# Editing a minibinder against a Phd/YefM antitoxin

The target was a type II toxin-antitoxin system Phd/YefM family antitoxin from Cytophagales.

Target sequence: MTEVNFSLFRDNLEDYLDKVEKENSRMRITNRSCKSSVLMSLDEYNSIMETLYLLGTRANAKRLFASIDQMNSAKKKLHGSEDFLK

Starting binder: GELWEVDFRIGGRPQRLVFESEKEAKYFPRMIKRVVRSRGVDPSDSDAVKRALVDYAAEVVALQ

Structure prediction before any mutation:
């Protein structure tokens, strides 16, 4: 995880906000009081929370990996069409 | 319980998945879309997509 001291972050706030959005990354912001915080995009935060929900029980975790396995391309059958990658 | 069926495409390939909850049916497709986009995975390469999804899930678990 990238670390940035508080003074550098404060003086370059817009650049660091743009960086986390562009790179979809996380930053640890530190200061002299030994407190630290994490900066991330809202998109990254939402993705982590939604994925934690999918993993939140053994049953959910099993279903997540089973669903990943079900995404095989071995045989095609035509069904209704939602295109998630547009 | 109640079942939620979702039809969608990855790289032009039809997928049909069944979930036990509305949130799973909502969140799993979002996870796929985000992972494919953020990692530059070829959406027509299903093995690469699956591998990237497994890797992302492991990364999220490691945050706990």

All structures and outcomes here were computed, and none was measured experimentally.

## Round 1

Leu17Gly+Ser38Arg seemed to leave predicted affinity about where it was. In the binder's first helix, Ser38 had no lasting contact, whereas Arg38 hydrogen-bonded to target Asn24 and formed salt bridges with Asp43 and Glu44. However, binder Arg34 lost its hydrogen bonds to target Asn24 and Asp43, and Gly17 gave up leucine's faint contacts, so gains and losses may have cancelled. The starting design remained the reference, the one to beat.

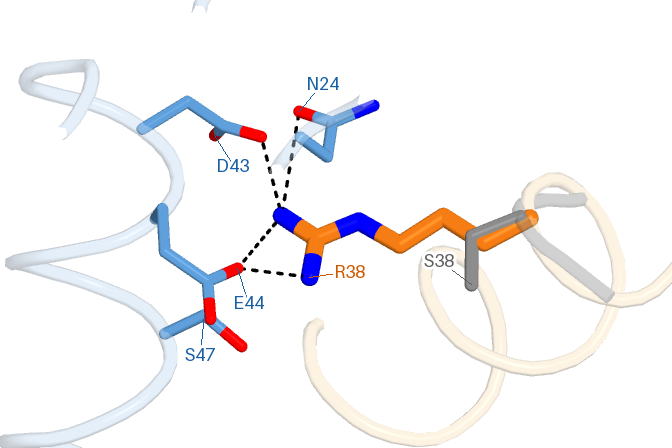
Ser38Arg, with the old side chain gray, the new one orange, and target Asn24, Asp43 and Glu44 blue. In every panel, a dashed line is a polar contact in that particular model; the description keeps to bonds found in a majority of the models.

## Round 2

The modelled interaction between the target and the Phe8Tyr+Ser46Ile+Ala57Ile variant benefited. In the binder's second helix, Ala57 had only grazed target Leu55 and Phe65, while Ile57 packed against both and Leu64. Binder Ile46 newly reached target Met71, Asn72 and Ser73, and position 8 stayed out of contact. Added hydrophobic burial probably helped, though no edit was isolated. This variant became the reference.

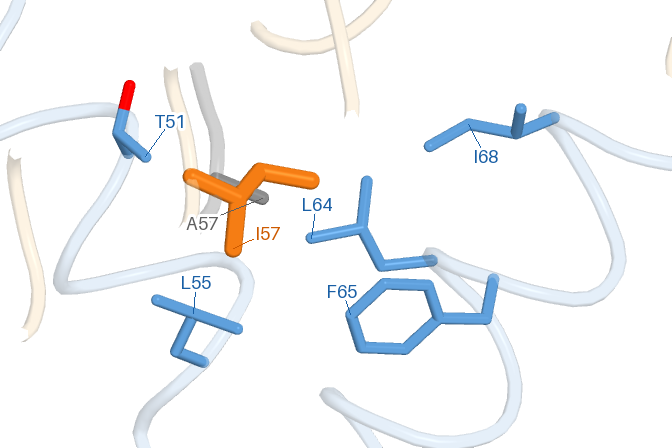
Ala57Ile among target Leu55, Leu64 and Phe65.

## Round 3

Versus the reference, Glu24Asn+Phe28Leu was predicted to bind better. In the first helix, binder residue 24 traded a salt bridge with target Arg63 for a hydrogen bond to Asn60 and packing against Leu64. Binder Leu28 kept phenylalanine's contacts with target Leu64 and Ile68 but released Ser67. The binder shifted, and its Ser21 also bonded to target Asn60, suggesting that shorter side chains allowed a better fit. Both edits were kept.

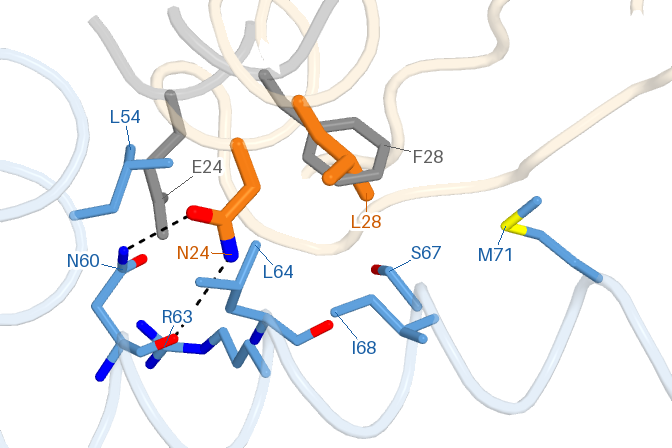
Glu24Asn+Phe28Leu near target Asn60, Arg63, Leu64 and Ile68.

## Round 4

With Lys23Leu+Arg30Ala+Leu53Phe, the modelled association seemed to deteriorate sharply. Binder Ala30 lost arginine's salt bridge to target Glu50, and Leu23 lost lysine's contact with target Asn60. Binder Phe53 merely retained target Ile68. The bridge from binder Arg34 to target Asp43 also broke, so poorer charge pairing was a plausible cause. The reference stood.

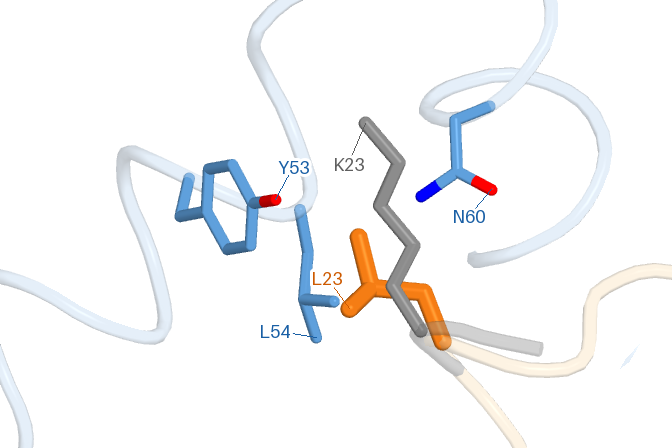
Lys23Leu beside target Tyr53, Leu54 and Asn60.

## Round 5

The Gln15Ser+Asn24Tyr+Val61Leu variant's predicted binding fell far short of the reference. Binder Tyr24 still bonded to target Asn60 but packed against Leu54 instead of Leu64, and binder Ser21 lost its hydrogen bond. The bulky ring may have displaced the first helix. Binder Leu61 met target Leu55 more fully, while Ser15 remained marginal. The edits were dropped.

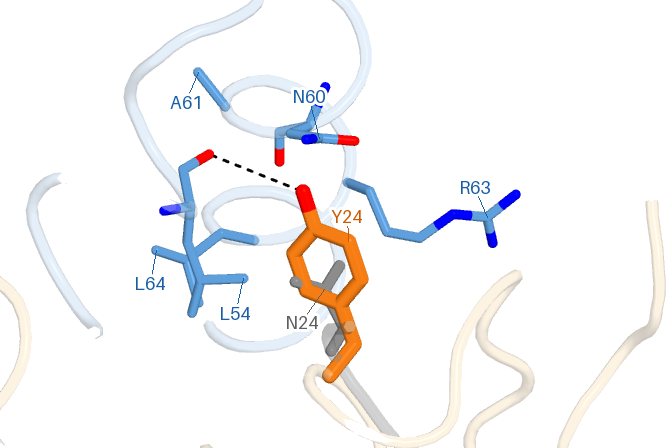
Asn24Tyr near target Leu54, Asn60 and Leu64.

## Round 6

In the model, Phe19Leu+Glu20Asp+Ser38Arg made the binder stickier toward the target. Binder Leu19 eased away from target Ser67, while loop residue Asp20 settled against target Arg63, which glutamate had only brushed. Binder Arg38 again paired with target Asp43 and Glu44. Arginine suits that acidic patch, but it had brought no net gain alongside Leu17Gly, so its value may depend on context. All three edits entered the reference.

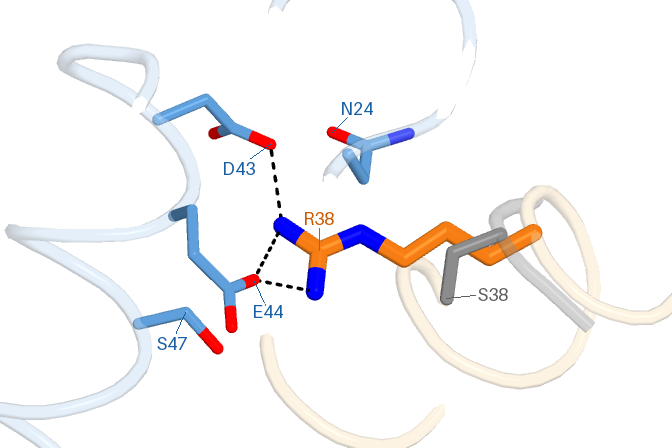
Ser38Arg facing target Asn24, Asp43 and Glu44.

## Round 7

Lys50Tyr+Ile57Tyr appeared to leave predicted affinity much lower. In the second helix, binder Tyr50 exchanged target Met71 for Asn72. Binder Tyr57 lost target Leu55 while adding Thr51, Leu64 and Ile68, and binder Met31 came off target Thr51. Despite its wider reach, a large ring with a polar tip may fit this hydrophobic surface poorly. Neither edit was kept.

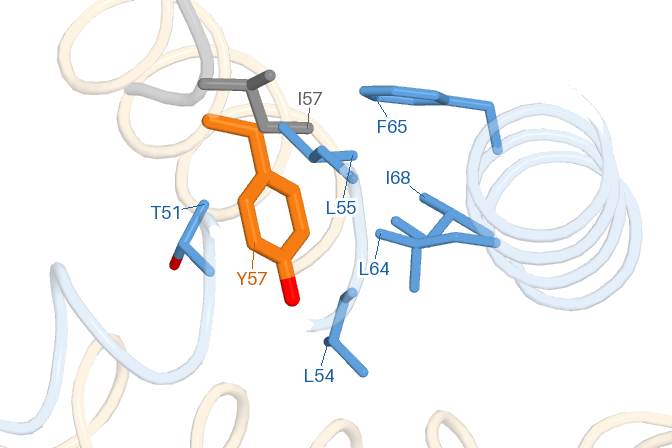
Ile57Tyr among target Thr51, Leu55, Leu64 and Phe65.

## Round 8

The computed interaction between the target and the Ile10Leu+Lys23Arg+Pro29Leu variant suffered. Binder Lys23 had rested against target Tyr53, and arginine added a hydrogen bond there and contact with Leu54. Binder positions 10 and 29 made little or no contact. The pose moved, however, and binder Ser21 lost target Asn60, perhaps outweighing the gains. The reference was unchanged.

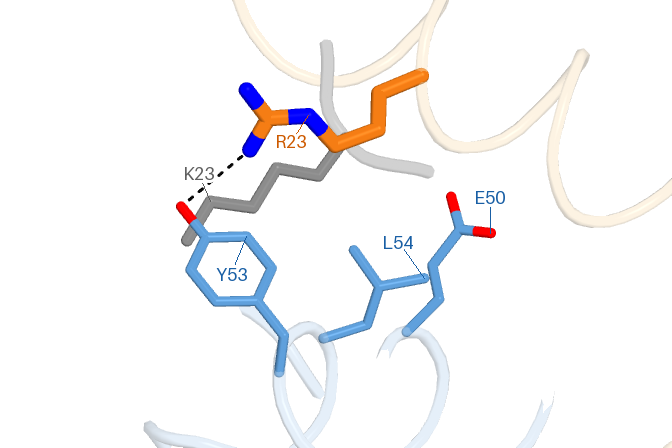
Lys23Arg near target Tyr53 and Leu54, with the old binder laid onto the new pose.

## Round 9

Against the reference, Arg13Val+Val18Thr+Leu28Phe was predicted to bind far worse. On the second strand, Val13 newly reached target Asn72 through Ala74, and Thr18 skimmed target Arg63. Restoring binder Phe28 added target Leu54 and Met71, but binder Asp20, Ser21 and Asn24 each lost a contact. As round 3 suggested, the smaller leucine may seat this region better. The variant was set aside.

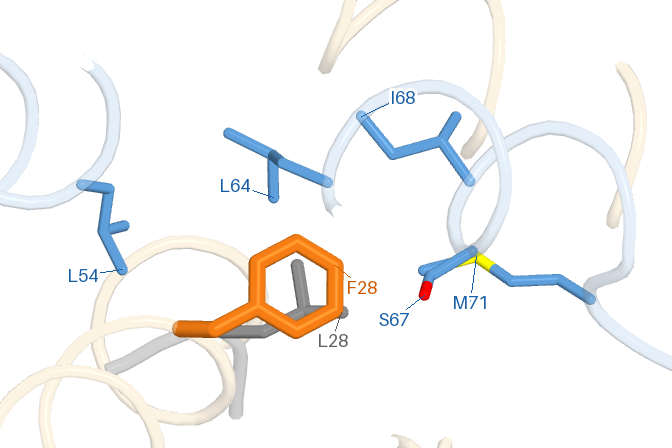
Leu28Phe among target Leu54, Leu64, Ile68 and Met71.

## Round 10

With Arg13Val+Lys23Arg+Asn24Ala, the predicted association weakened greatly. Binder Val13 found no lasting partner, and Arg23 simply kept target Tyr53. Binder Ala24 lost asparagine's hydrogen bond to target Asn60 and its packing against Leu64, and binder Ser21 let go too. Losing both bonds to target Asn60 was a likely contributor. Nothing was carried forward.

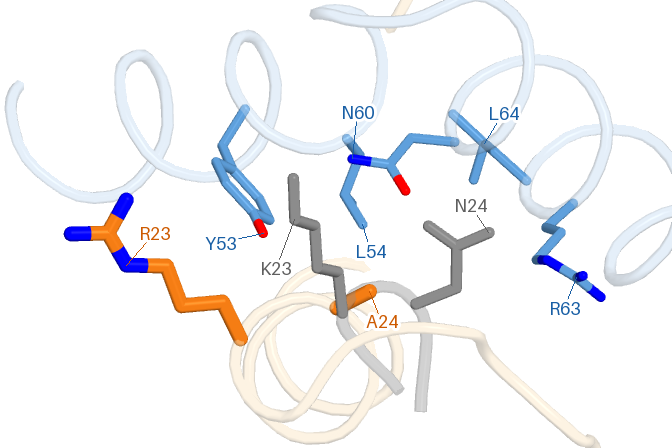
Lys23Arg+Asn24Ala beside target Tyr53, Asn60 and Leu64.

## Round 11

The Leu17Val+Tyr27Ile+Ser44Pro variant's computed binding underperformed the reference. Binder Tyr27 had spanned target Glu50, Tyr53 and Leu54, but isoleucine missed Tyr53, as did binder Lys23 in the shifted pose. A broad ring may cover this surface better. Binder Val17 gained target Ser67, and loop position 44 stayed out of contact. The reference held.

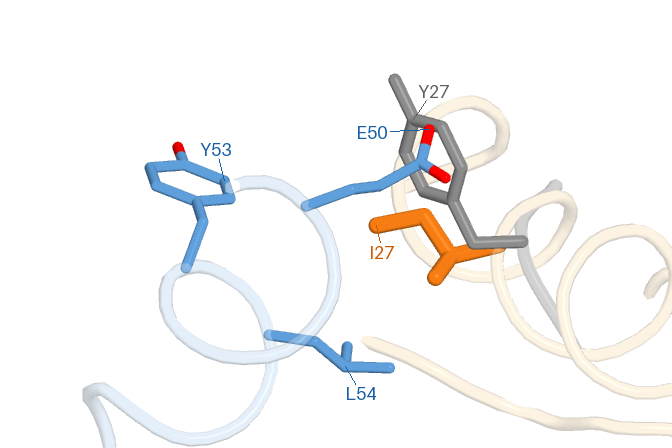
Tyr27Ile against target Glu50, Tyr53 and Leu54.

## Round 12

Asn24Ala+Tyr56Ile+Leu63Ser rendered the binder far less sticky in the prediction. The variant could not be placed reliably, so its contacts were unknown. In the reference, binder Asn24 and Tyr56 hydrogen-bonded to target Asn60 and Ser47, respectively, and binder Leu63 lay against target Arg26 and Ile48. The replacements probably could not fill those roles, and were discarded.

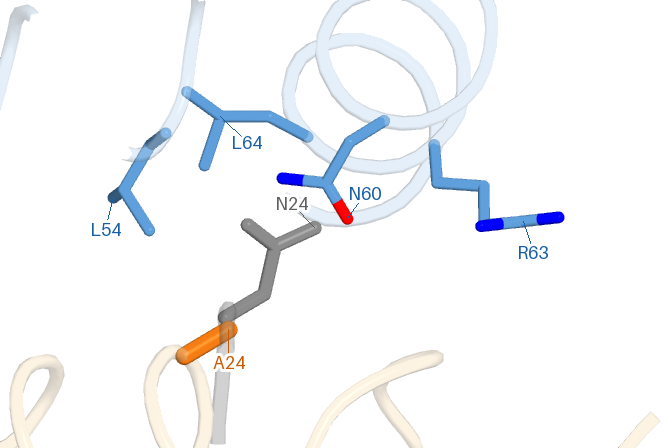
Asn24Ala near target Asn60 and Leu64, with the variant laid onto the earlier pose.

## Round 13

Met31Glu+Tyr56Phe+Val61Pro seemed to leave expected affinity far lower. No dependable pose emerged, so any explanation was inference. Binder Glu31 put a charge where methionine had met target Thr51, Phe56 lacked the hydroxyl for bonding to target Ser47, and proline could have distorted the binder's second helix. The reference stayed.

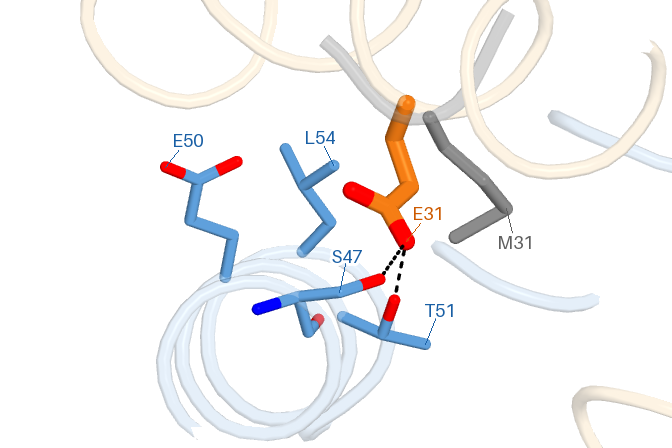
Met31Glu near target Glu50, Thr51 and Leu54.

## Round 14

The predicted interaction between the target and the Leu17Ile+Leu53Met+Ile57Met variant suffered. Binder Ile17 remained peripheral, and Met53 kept leucine's partners, target Ile68 and Met71. Binder Met57 retained target Leu55 and Phe65 and added Leu64 and Ile68. These contacts did not explain the decline, although ordering flexible methionines can carry a cost. The edits were dropped.

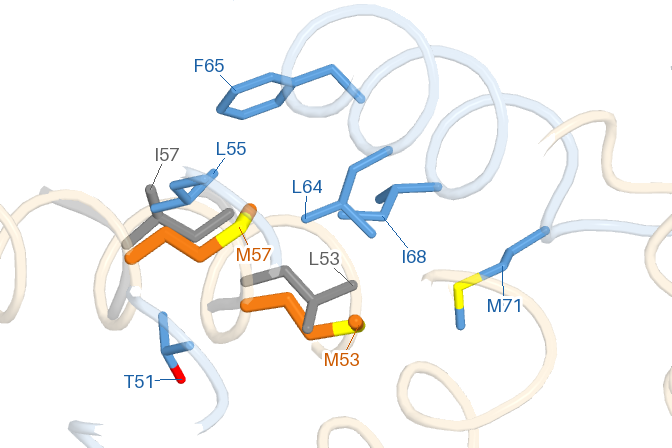
Leu53Met+Ile57Met among target Leu55, Phe65, Ile68 and Met71.

## Round 15

Compared with the reference, Tyr27Lys+Arg30Asp+Ile46Tyr was expected to bind much worse. Its placement was too uncertain to assign contacts. Binder Asp30 reversed a charge that had paired with target Glu50, possibly causing repulsion. The other edits removed the binder's ring beside target Tyr53 and enlarged the side chain facing target Met71 and Asn72. None was retained.

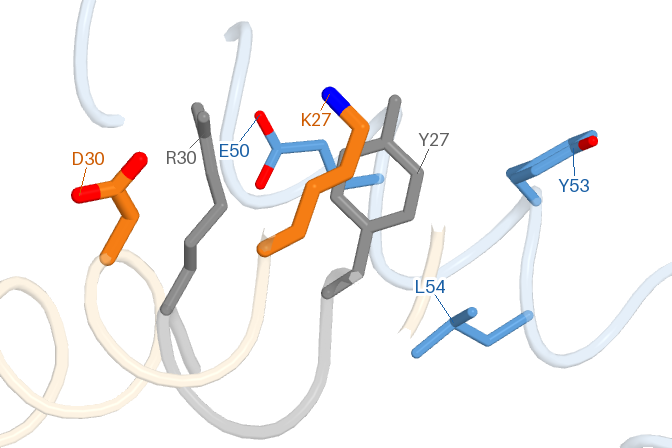
Tyr27Lys+Arg30Asp near target Glu50, Tyr53 and Leu54, with the variant laid onto the earlier pose.

## Round 16

With Gln15Lys+Ser21Met+Tyr56Phe, the computed association deteriorated steeply, and the pose was again unreliable. Binder Gln15 had only brushed target Lys75, but the other edits removed hydroxyls that had bonded to target Asn60 and Ser47. Every variant lacking binder Tyr56 had fared similarly, suggesting that it mattered, though it was never changed alone. The reference stood.

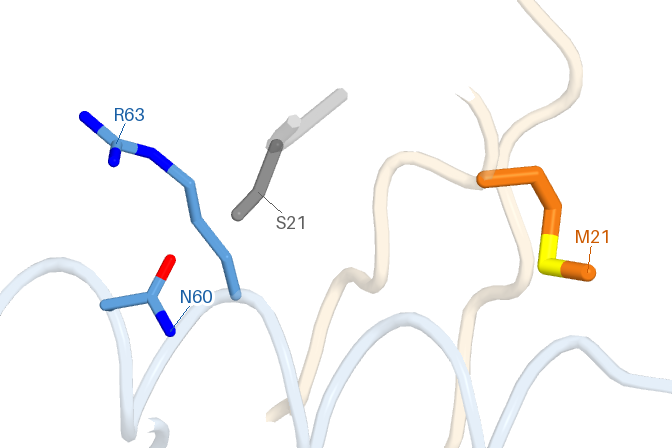
Ser21Met near target Asn60 and Arg63, with the variant laid onto the earlier pose.

## Round 17

The Lys23Arg+Met31Phe variant's modelled binding trailed the reference by a wide margin. Binder Arg23 added hydrogen bonds to target Tyr53, and Phe31 reached target Leu54 as well as Thr51. Yet the binder shifted, its Leu28 left target Leu64, and its Glu59 approached the like-charged target Glu44 while pairing with Arg26. The larger side chains may have compromised the overall fit. Neither was kept.

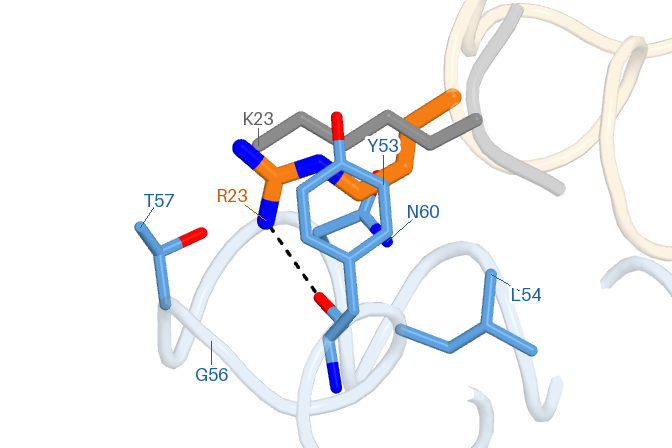
Lys23Arg beside target Tyr53, Leu54 and Asn60.

## Round 18

As modelled, Arg34Gln+Leu53Ile+Val60Phe made the binder much less sticky. Neutral Gln34 forfeited arginine's salt bridges to target Asp43 and Glu50. Binder Ile53 kept leucine's partners and Phe60 added target Leu55, but binder Leu63 lost target Arg26 and Ile48. Lost charge pairing and crowding could both have contributed. The reference remained.

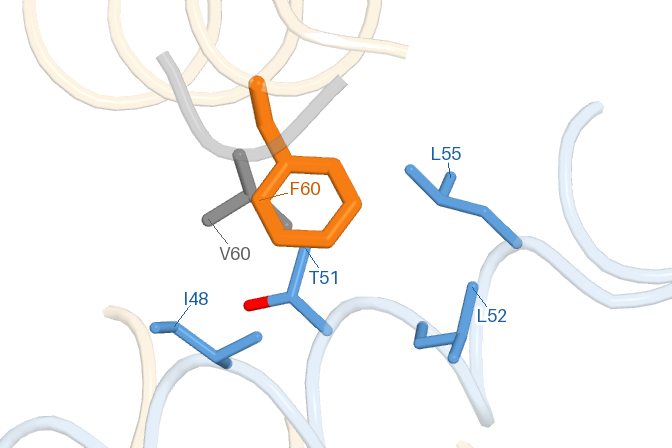
Val60Phe among target Ile48, Thr51, Leu52 and Leu55.

## What this target wants

The best design came from round 6 and was predicted to bind far better than the start. It carried Phe8Tyr+Phe19Leu+Glu20Asp+Glu24Asn+Phe28Leu+Ser38Arg+Ser46Ile+Ala57Ile.

Final binder: GELWEVDYRIGGRPQRLVLDSEKNAKYLPRMIKRVVRRRGVDPSDIDAVKRALVDYIAEVVALQ

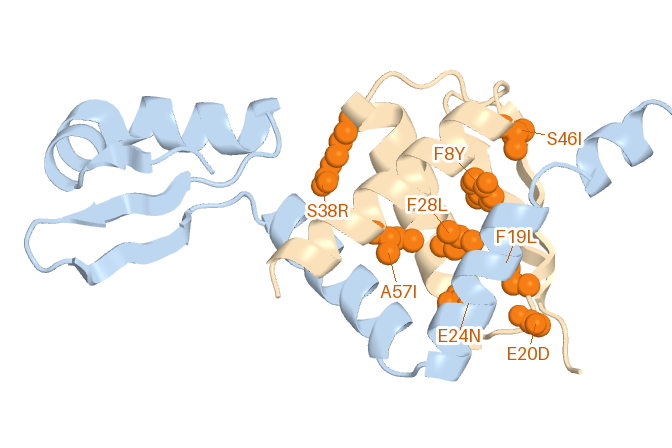
The final complex, with the target pale blue, the binder pale orange and the changed side chains as orange spheres.

Because edits came in groups, preferences at single positions remained inferences. The predictions favored positive charge along the binder's first helix, where Arg30, Arg34, Arg37 and Arg38 faced target Asp43, Glu44 and Glu50. They also favored hydrogen-bonding side chains, with binder Ser21 and Asn24 meeting target Asn60, and binder Tyr56 meeting target Ser47.

The target's hydrophobic surface, from Ile48 to Met71, was best matched by moderately sized nonpolar binder residues: Leu28, Met31, Ile32, Ile46, Leu53, Ile57, Val60 and Leu63. Binder Tyr27 supplied a ring against target Tyr53 and Leu54, while binder Lys23 and Lys50 laid their long chains against target Tyr53 and Ile68, respectively.

The predictions disfavored removing or reversing the positive charges, stripping the hydrogen-bonding groups, or putting aromatic rings at binder positions 24, 28, 31, 53, 57 and 60, even when the larger side chain touched more of the target.